# Swapping residues in a nanobody against a bacterial NADP oxidoreductase

The target was a bacterial NADP oxidoreductase: MALGHAQALADKVVVDICNPVDFSTFDSLVTPPGVATATLIAAEAPEARFVKAFNTTFAGTLAGGEVDGQPLDVFIATDDEAARTTVTEFVQSAGLNPVDCGPLRRAVELEAFQFVHMTLQDRLGLNWSSAIKILA

The starting nanobody, numbered sequentially rather than by an antibody scheme, was: QVQLQESGGGLVQAGGSLRLSCVASGRISSISNMVWFRQAPGKERKFVAAIWGGEINYAESVKGRFTISRDNAKNTVHLQMNSLKPEDTAVYYCHSKDFRTDDDYWGKGTQVTVSS

Folding the sequences together gives this model.
Amino acid sequence: MALGHAQALADKVVVDICNPVDFSTFDSLVTPPGVATATLIAAEAPEARFVKAFNTTFAGTLAGGEVDGQPLDVFIATDDEAARTTVTEFVQSAGLNPVDCGPLRRAVELEAFQFVHMTLQDRLGLNWSSAIKILA
Amino acid sequence: QVQLQESGGGLVQAGGSLRLSCVASGRISSISNMVWFRQAPGKERKFVAAIWGGEINYAESVKGRFTISRDNAKNTVHLQMNSLKPEDTAVYYCHSKDFRTDDDYWGKGTQVTVSS
């Protein structure tokens, strides 16, 4: 998950899909409260155009591209407007629904909510086939 | 009755390989998380590798050498340990957390000894 070489990633769009759970406790993410893992990774590669996206989408559900007959929502957070456009267009081209969450610091809430979503798989018997979606 | 049972430990020379298994039975077999920990003599128990649904994570000290996998048909999680080092010597435990009840389940552990 960590980027090894910031110089090699200059001007590249880097998409962070991760949710780094603290498996020692199953009670938090590995980062301090209020600190997104995405922000820490971006600091290691400041020349990269960093985007948080797809962290709330399980692989099995992504393969089908929908939940309950509707396209999956892909939540996107970044401080780079050109990278936001690139990832938004990629999501649209895959038949999915991009949701613009604003700045990269929204990754804090996205990681936290997905952690809850993961715990609900066993609690509610969702079998890793559920999705987070905005219904409006 | 819920149980976790490790197997596959033993003595191996440095550079060798070993494959651990953790079999879940009873209610635990429906729980999607399984974590390997290890405890060296006189040390605290430390995270090694985890699988949770489709998510897989490794401790930095084992990344690239250890592989966790799940055999869905047998309710078994494996830890393939390659390129073993004396520092990997420890009792290895498997653990599962049931988020429905907030209960933690631990196996009894299996000894891995890596000789130099």
């Amino acid at each position: 998950m960590a980027l090894g070489h910031a110089q090699a990633l200059a001007d590249k769009v880097v998409v962070d899909i991760c949710n780094p759970v603290d498996f020692s406790t199953f009670d938090s993410l590995v980062t301090p409260p209020g600190v997104a893992t995405a922000t820490l990774i971006a600091a290691e590669a400041p020349e990269a155009r960093f985007v948080k996206a797809f962290n709330t989408t399980f692989a099995g559900t992504l393969a089908g591209g929908e939940v309950d007959g509707q396209p999956l929502d892909v939540f996107i957070a970044t401080d780079d407007e050109a990278a936001r456009t690139t990832v938004t267009e990629f999501v649209q081209s895959a038949g999915l629904n991009p949701v613009d969450c604003g700045p990269l610091r929204r990754a804090v809430e996205l990681e936290a909510f997905q952690f809850v979503h993961m715990t609900l798989q066993d609690r509610l018997g969702l079998n890793w086939s559920s999705a987070i979606k905005i219904l409006a | 009755q819920v149980q976790l049972q490790e197997s596959g430990g033993g003595l191996v020379q440095a550079g060798g390989s070993l494959r651990l298994s953790c079999v879940a039975s009873g209610r635990i077999s429906s729980i999607s998380n399984m974590v390997w920990f290890r405890q060296a003599p006189g040390k605290e128990r430390k995270f090694v590798a985890a699988i949770w649904g489709g998510e897989i994570n490794y401790a930095e000290s084992v990344k690239g050498r250890f592989t966790i996998s799940r055999d869905n048909a047998k309710n078994t999680v494996h830890l393939q340990m390659n390129s073993l080092k004396p520092e990997d010597t420890a009792v290895y435990y498997c653990h599962s957390k049931d988020f429905r009840t907030d209960d933690d389940y631990w196996g009894k552990g299996t000894q891995v000894t890596v000789s130099s």

All structures and effects on binding described here were predicted by computer, not measured in a laboratory.

## 1. G53F

Swapping Gly53 in the binder's CDR2 for phenylalanine made predicted affinity fall steeply. The glycine had only grazed the target's Trp128, and with a ring in its place the nanobody could not be positioned reliably. The loop may have lacked room or needed glycine's flexibility. The starting design remained the baseline.

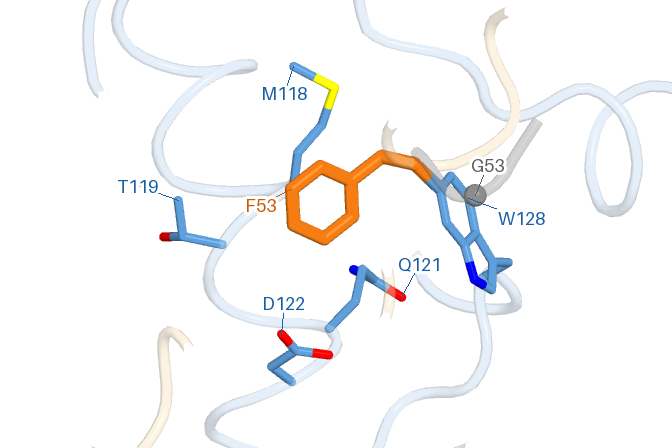
G53F near target Met118, Thr119, Gln121, Asp122 and Trp128, with the old side chain gray, the new one orange and target residues blue. Only one of the repeated predictions is pictured each time, with dashes for its possible hydrogen bonds; some don't hold up in repeat predictions, and the text doesn't count them.

## 2. I31R

I31R, in CDR1, left predicted binding about the same and was not kept. Ile31 had brushed the target's Asp122, but arginine found no lasting partner despite its opposite charge. Among other shifts, the binder's Trp52 gained a hydrogen bond to target Asp122 and lost contact with target Phe23, so the changes may have offset one another.

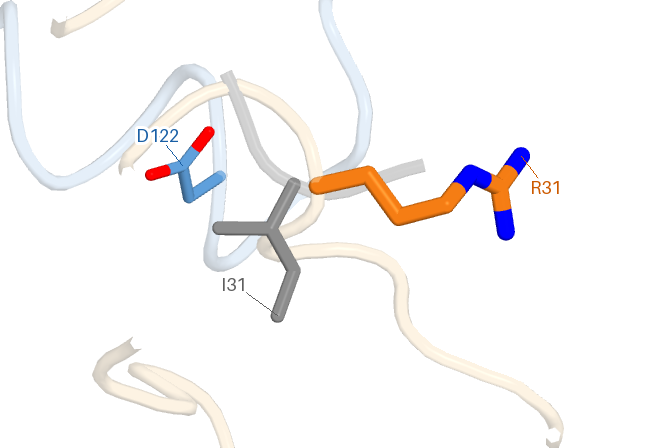
I31R beside target Asp122.

## 3. N33G

The CDR1 swap N33G gave a poorer predicted binder and was dropped. Asn33 had rested against the target's Phe26, whereas the glycine design had no dependable placement. Removing the side chain probably cost that packing and may have loosened the loop.

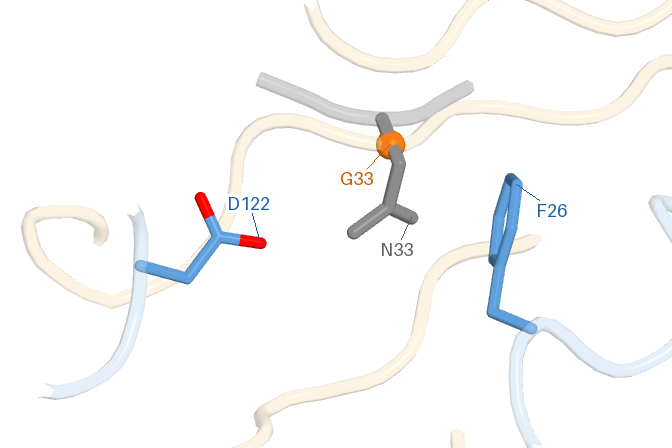
N33G with target Phe26 and Asp122.

## 4. M34K

Predicted affinity rose with M34K, in CDR1, and this design became the baseline. Neither methionine nor lysine touched the target consistently, so direct contacts did not explain the gain.

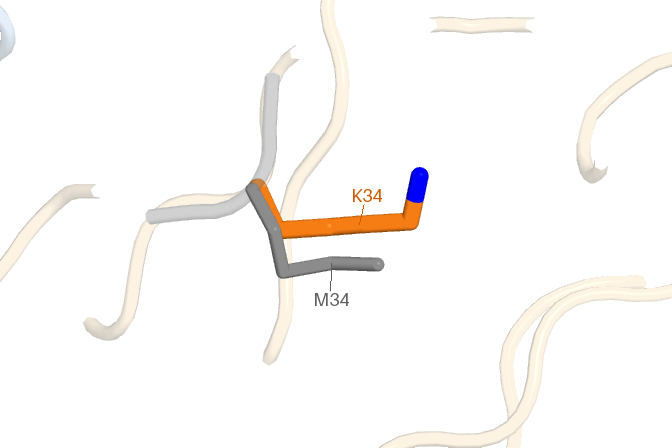
M34K, with no target residue close enough to draw.

## 5. S32T

S32T, also in CDR1, was predicted to diminish binding, so serine stayed. Ser32 had hydrogen-bonded to the target's Asp122 through both backbone and side chain while lying against target Trp128. Threonine kept the side-chain contacts and added a hydrogen bond to Trp128, but lost the backbone bond. Its extra methyl group may have nudged the loop out of line.

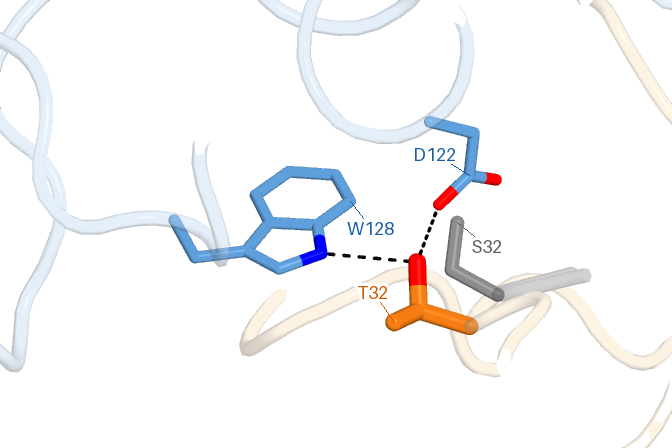
S32T beside target Asp122 and Trp128.

## 6. V35A

Trimming CDR1 with V35A made no appreciable difference to predicted affinity, and the baseline kept valine. Both side chains touched the target's Phe26. Nearby contacts shifted: binder Ala50 reached that same ring, binder Phe47 met target Ser24, and binder Glu55 traded target Met118 for Phe23.

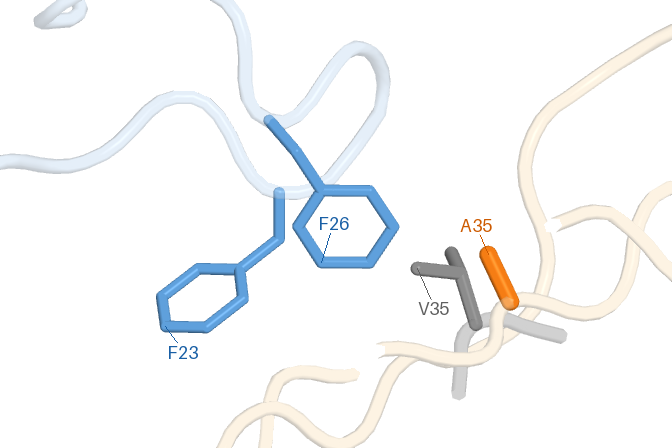
V35A with target Phe23 and Phe26.

## 7. S32A

S32A brought a large predicted loss and was discarded. Alanine lacks the hydroxyl that serine had offered the target's Asp122, and no convincing bound arrangement emerged. That suggested the serine helped anchor CDR1, though its hydrogen bonding could not be separated from its fit against target Trp128.

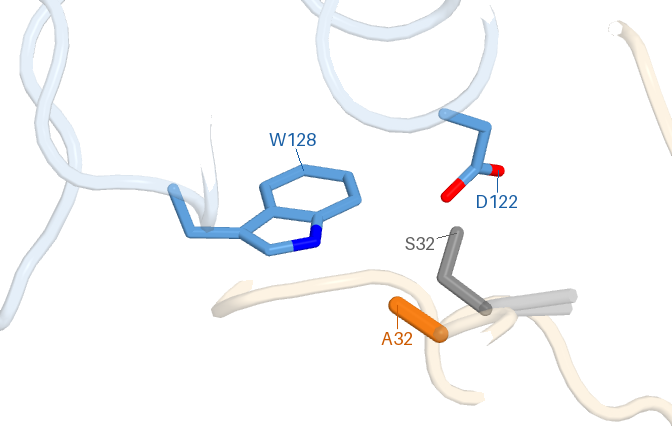
S32A near target Asp122 and Trp128.

## 8. H95K

H95K, in CDR3, produced a better predicted binder and joined M34K in the baseline. His95 had made no consistent target contact in the previous baseline, whereas lysine hydrogen-bonded to the backbone of target Ser24. Its long, flexible side chain plausibly carried a donor to a carbonyl that histidine could not reach.

CDR1 also engaged more closely: Ile31 touched target Asp122, Asn33 hydrogen-bonded to it, and Ser32 bonded to target Trp128. The binder's Arg100 meanwhile lost contact with Asp122.

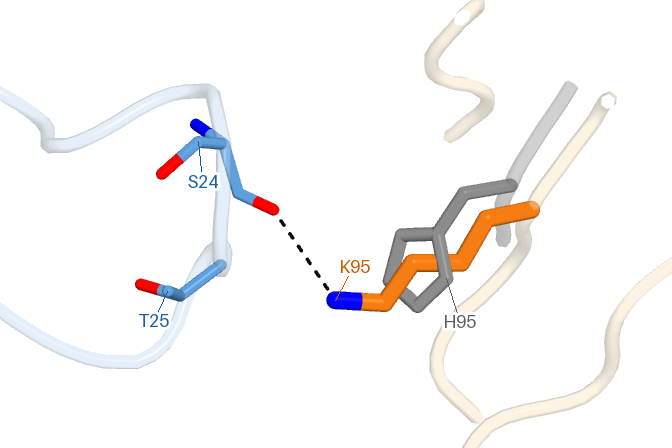
H95K beside target Ser24 and Thr25.

## 9. V35S

Predicted affinity held level with V35S, which was not adopted. Serine lay against the target's Phe26 as valine had, suggesting that this position could accept a small polar group, although the hydroxyl found no bonding partner on the target.

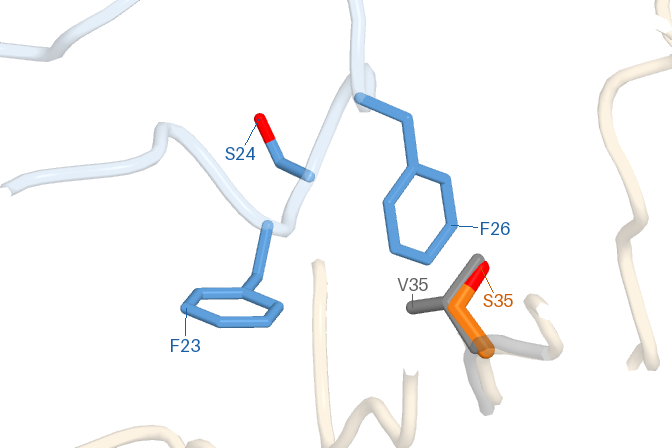
V35S with target Phe23, Ser24 and Phe26.

## 10. S32I

With S32I, predicted affinity fell and the baseline stood. Isoleucine still leaned on the target's Trp128 but made none of serine's hydrogen bonds to it or to Asp122. Neighbouring binder Ile31 also lost touch with Asp122. Hydrophobic packing may have partly compensated, which would fit a milder loss than alanine's.

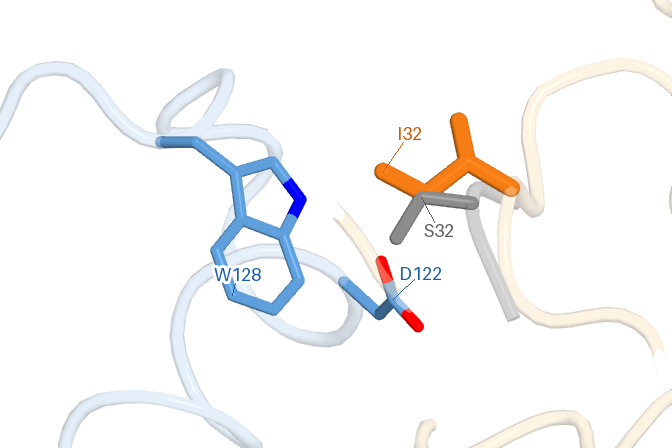
S32I next to target Asp122 and Trp128.

## 11. A50R

The CDR2 swap A50R made a far poorer predicted binder and was rejected. Ala50 had nestled against the target's Phe23 and Phe26, while the arginine design could not be placed with any certainty. A long, charged side chain probably did not fit beside those nonpolar rings.

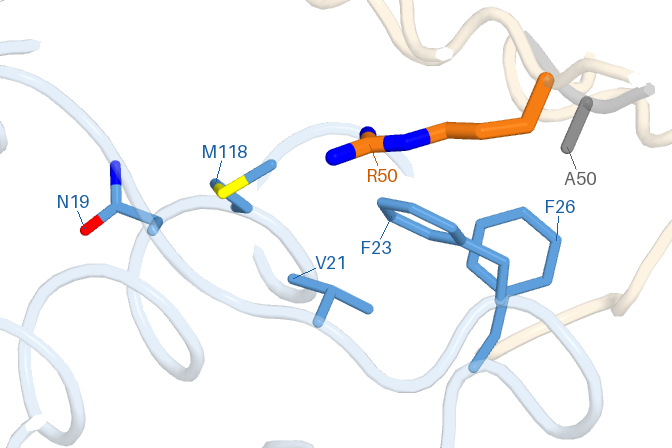
A50R among target Asn19, Val21, Phe23, Phe26 and Met118.

## 12. V35A

Made again, now on the M34K/H95K baseline, V35A was predicted to boost binding and was carried forward. Alanine touched the target's Phe26 just as valine had, so the contacts offered no explanation. The same swap had been neutral before Lys95 arrived, which suggested that its value depended on the surrounding residues.

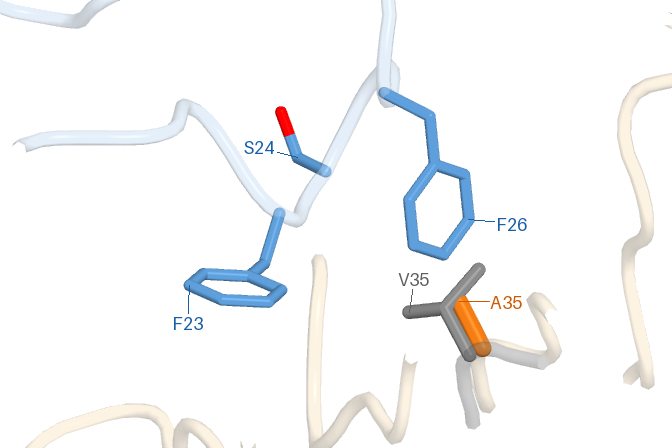
V35A near target Phe23, Ser24 and Phe26.

## 13. I31L

I31L was essentially neutral for predicted binding, and isoleucine remained. Leucine, similar in size and hydrophobicity, preserved the contact with the target's Asp122. The branching of this side chain seemed to matter little.

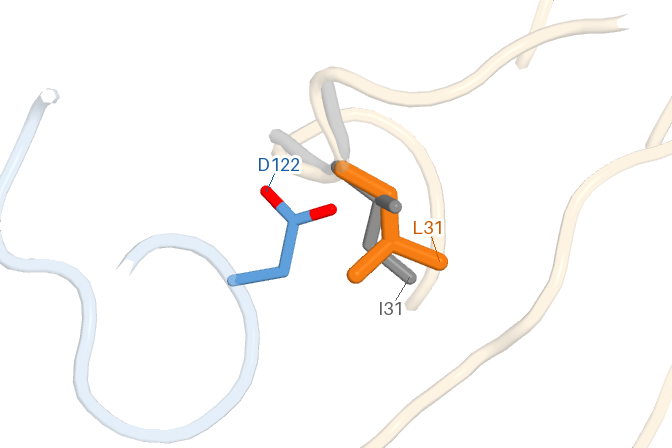
I31L beside target Asp122.

## 14. W52L

Predicted affinity fell sharply with W52L, in CDR2, so the baseline was unchanged. Tryptophan had spread across the target's Val21, Phe23, Phe26, Phe115, Met118, Thr119 and Trp128 and hydrogen-bonded to Asp122. Leucine reached only Phe23, Phe26 and Trp128, and was apparently too small for this largely hydrophobic patch. Binder Asn33 also lost its bond to target Asp122, and binder Phe99 its packing against target Arg123.

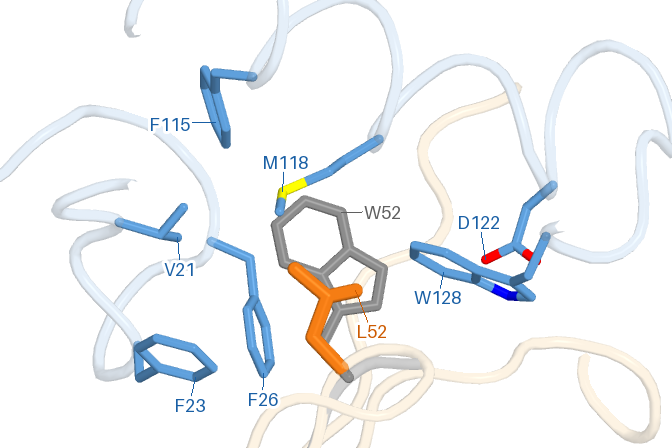
W52L amid target Val21, Phe23, Phe26, Phe115, Met118, Asp122 and Trp128.

## 15. N57R

N57R, in CDR2, yielded neither a predicted gain nor a loss and was set aside. Arginine lay against the target's Phe23 as asparagine had. Its extra length and charge were tolerated but added no new interaction.

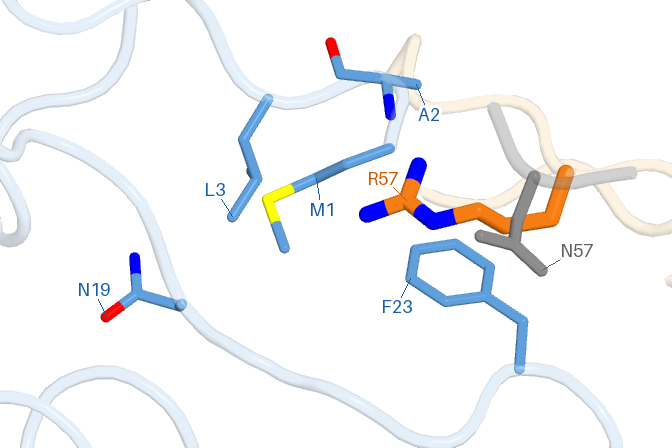
N57R with target Met1, Ala2, Leu3, Asn19 and Phe23.

## 16. K97S

The CDR3 swap K97S was predicted to diminish binding greatly, and lysine stayed. Lys97 had lain along the target's Phe26 and Asp27, forming a salt bridge with the latter. Serine managed only a hydrogen bond to the backbone of target Thr25, probably too little to replace lysine's reach and charge. The CDR1 contacts gained with H95K also vanished, although binder Arg100 touched target Asp122 again.

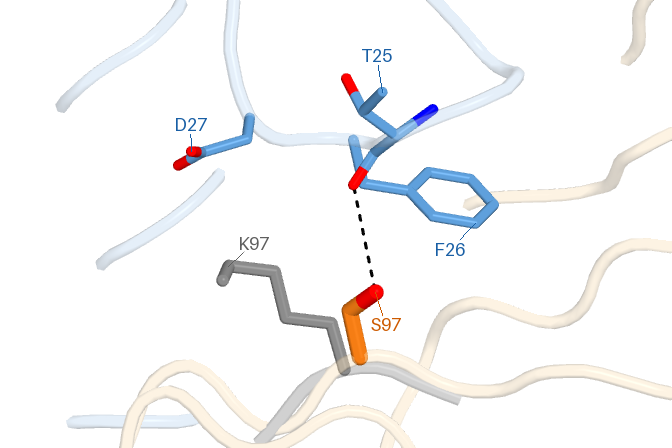
K97S beside target Thr25, Phe26 and Asp27.

## 17. W52F

W52F led to a predicted loss and was not kept. Phenylalanine held on to the target's Phe23, Phe26, Met118 and Trp128 but gave up Val21, Phe115, Thr119 and the hydrogen bond to Asp122. The penalty was smaller than leucine's, consistent with an aromatic ring covering more of the patch while still lacking tryptophan's breadth and ring NH.

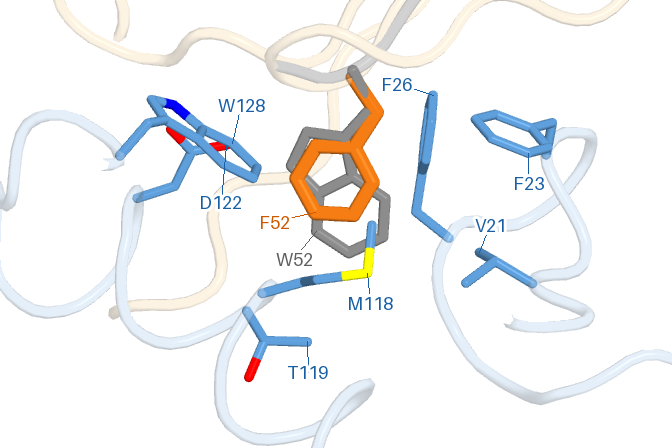
W52F among target Val21, Phe23, Phe26, Met118, Thr119, Asp122 and Trp128.

## The final design and what this target wants

The best design, M34K/V35A/H95K, was a far better predicted binder than the starting nanobody, though its interface was modelled with only moderate confidence.

Its sequence was: QVQLQESGGGLVQAGGSLRLSCVASGRISSISNKAWFRQAPGKERKFVAAIWGGEINYAESVKGRFTISRDNAKNTVHLQMNSLKPEDTAVYYCKSKDFRTDDDYWGKGTQVTVSS

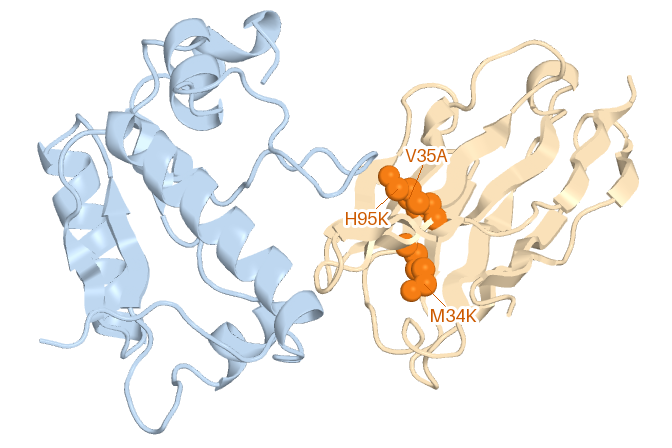
The final complex, with the target pale blue, the binder pale orange and the M34K/V35A/H95K side chains as orange spheres.

The predictions favored a binder that covered the target's hydrophobic patch around Phe23, Phe26 and Trp128 and bonded to the polar groups nearby. On the binder, that meant a broad tryptophan at 52, with Ser32 and Asn33 joining it in hydrogen bonds to target Asp122. In CDR3 it meant long, positively charged side chains: Lys97 for target Asp27 and Lys95 for the backbone of target Ser24.

Lysine was also favored at binder position 34, as was alanine at 35 once Lys95 was present, both for unclear reasons. Positions 31 and 57 tolerated the swaps tried without benefiting. The predictions argued against putting a bulky residue in place of the binder's Ala50 or Gly53, shrinking Asn33, Trp52 or Lys97, or replacing Ser32, even with threonine.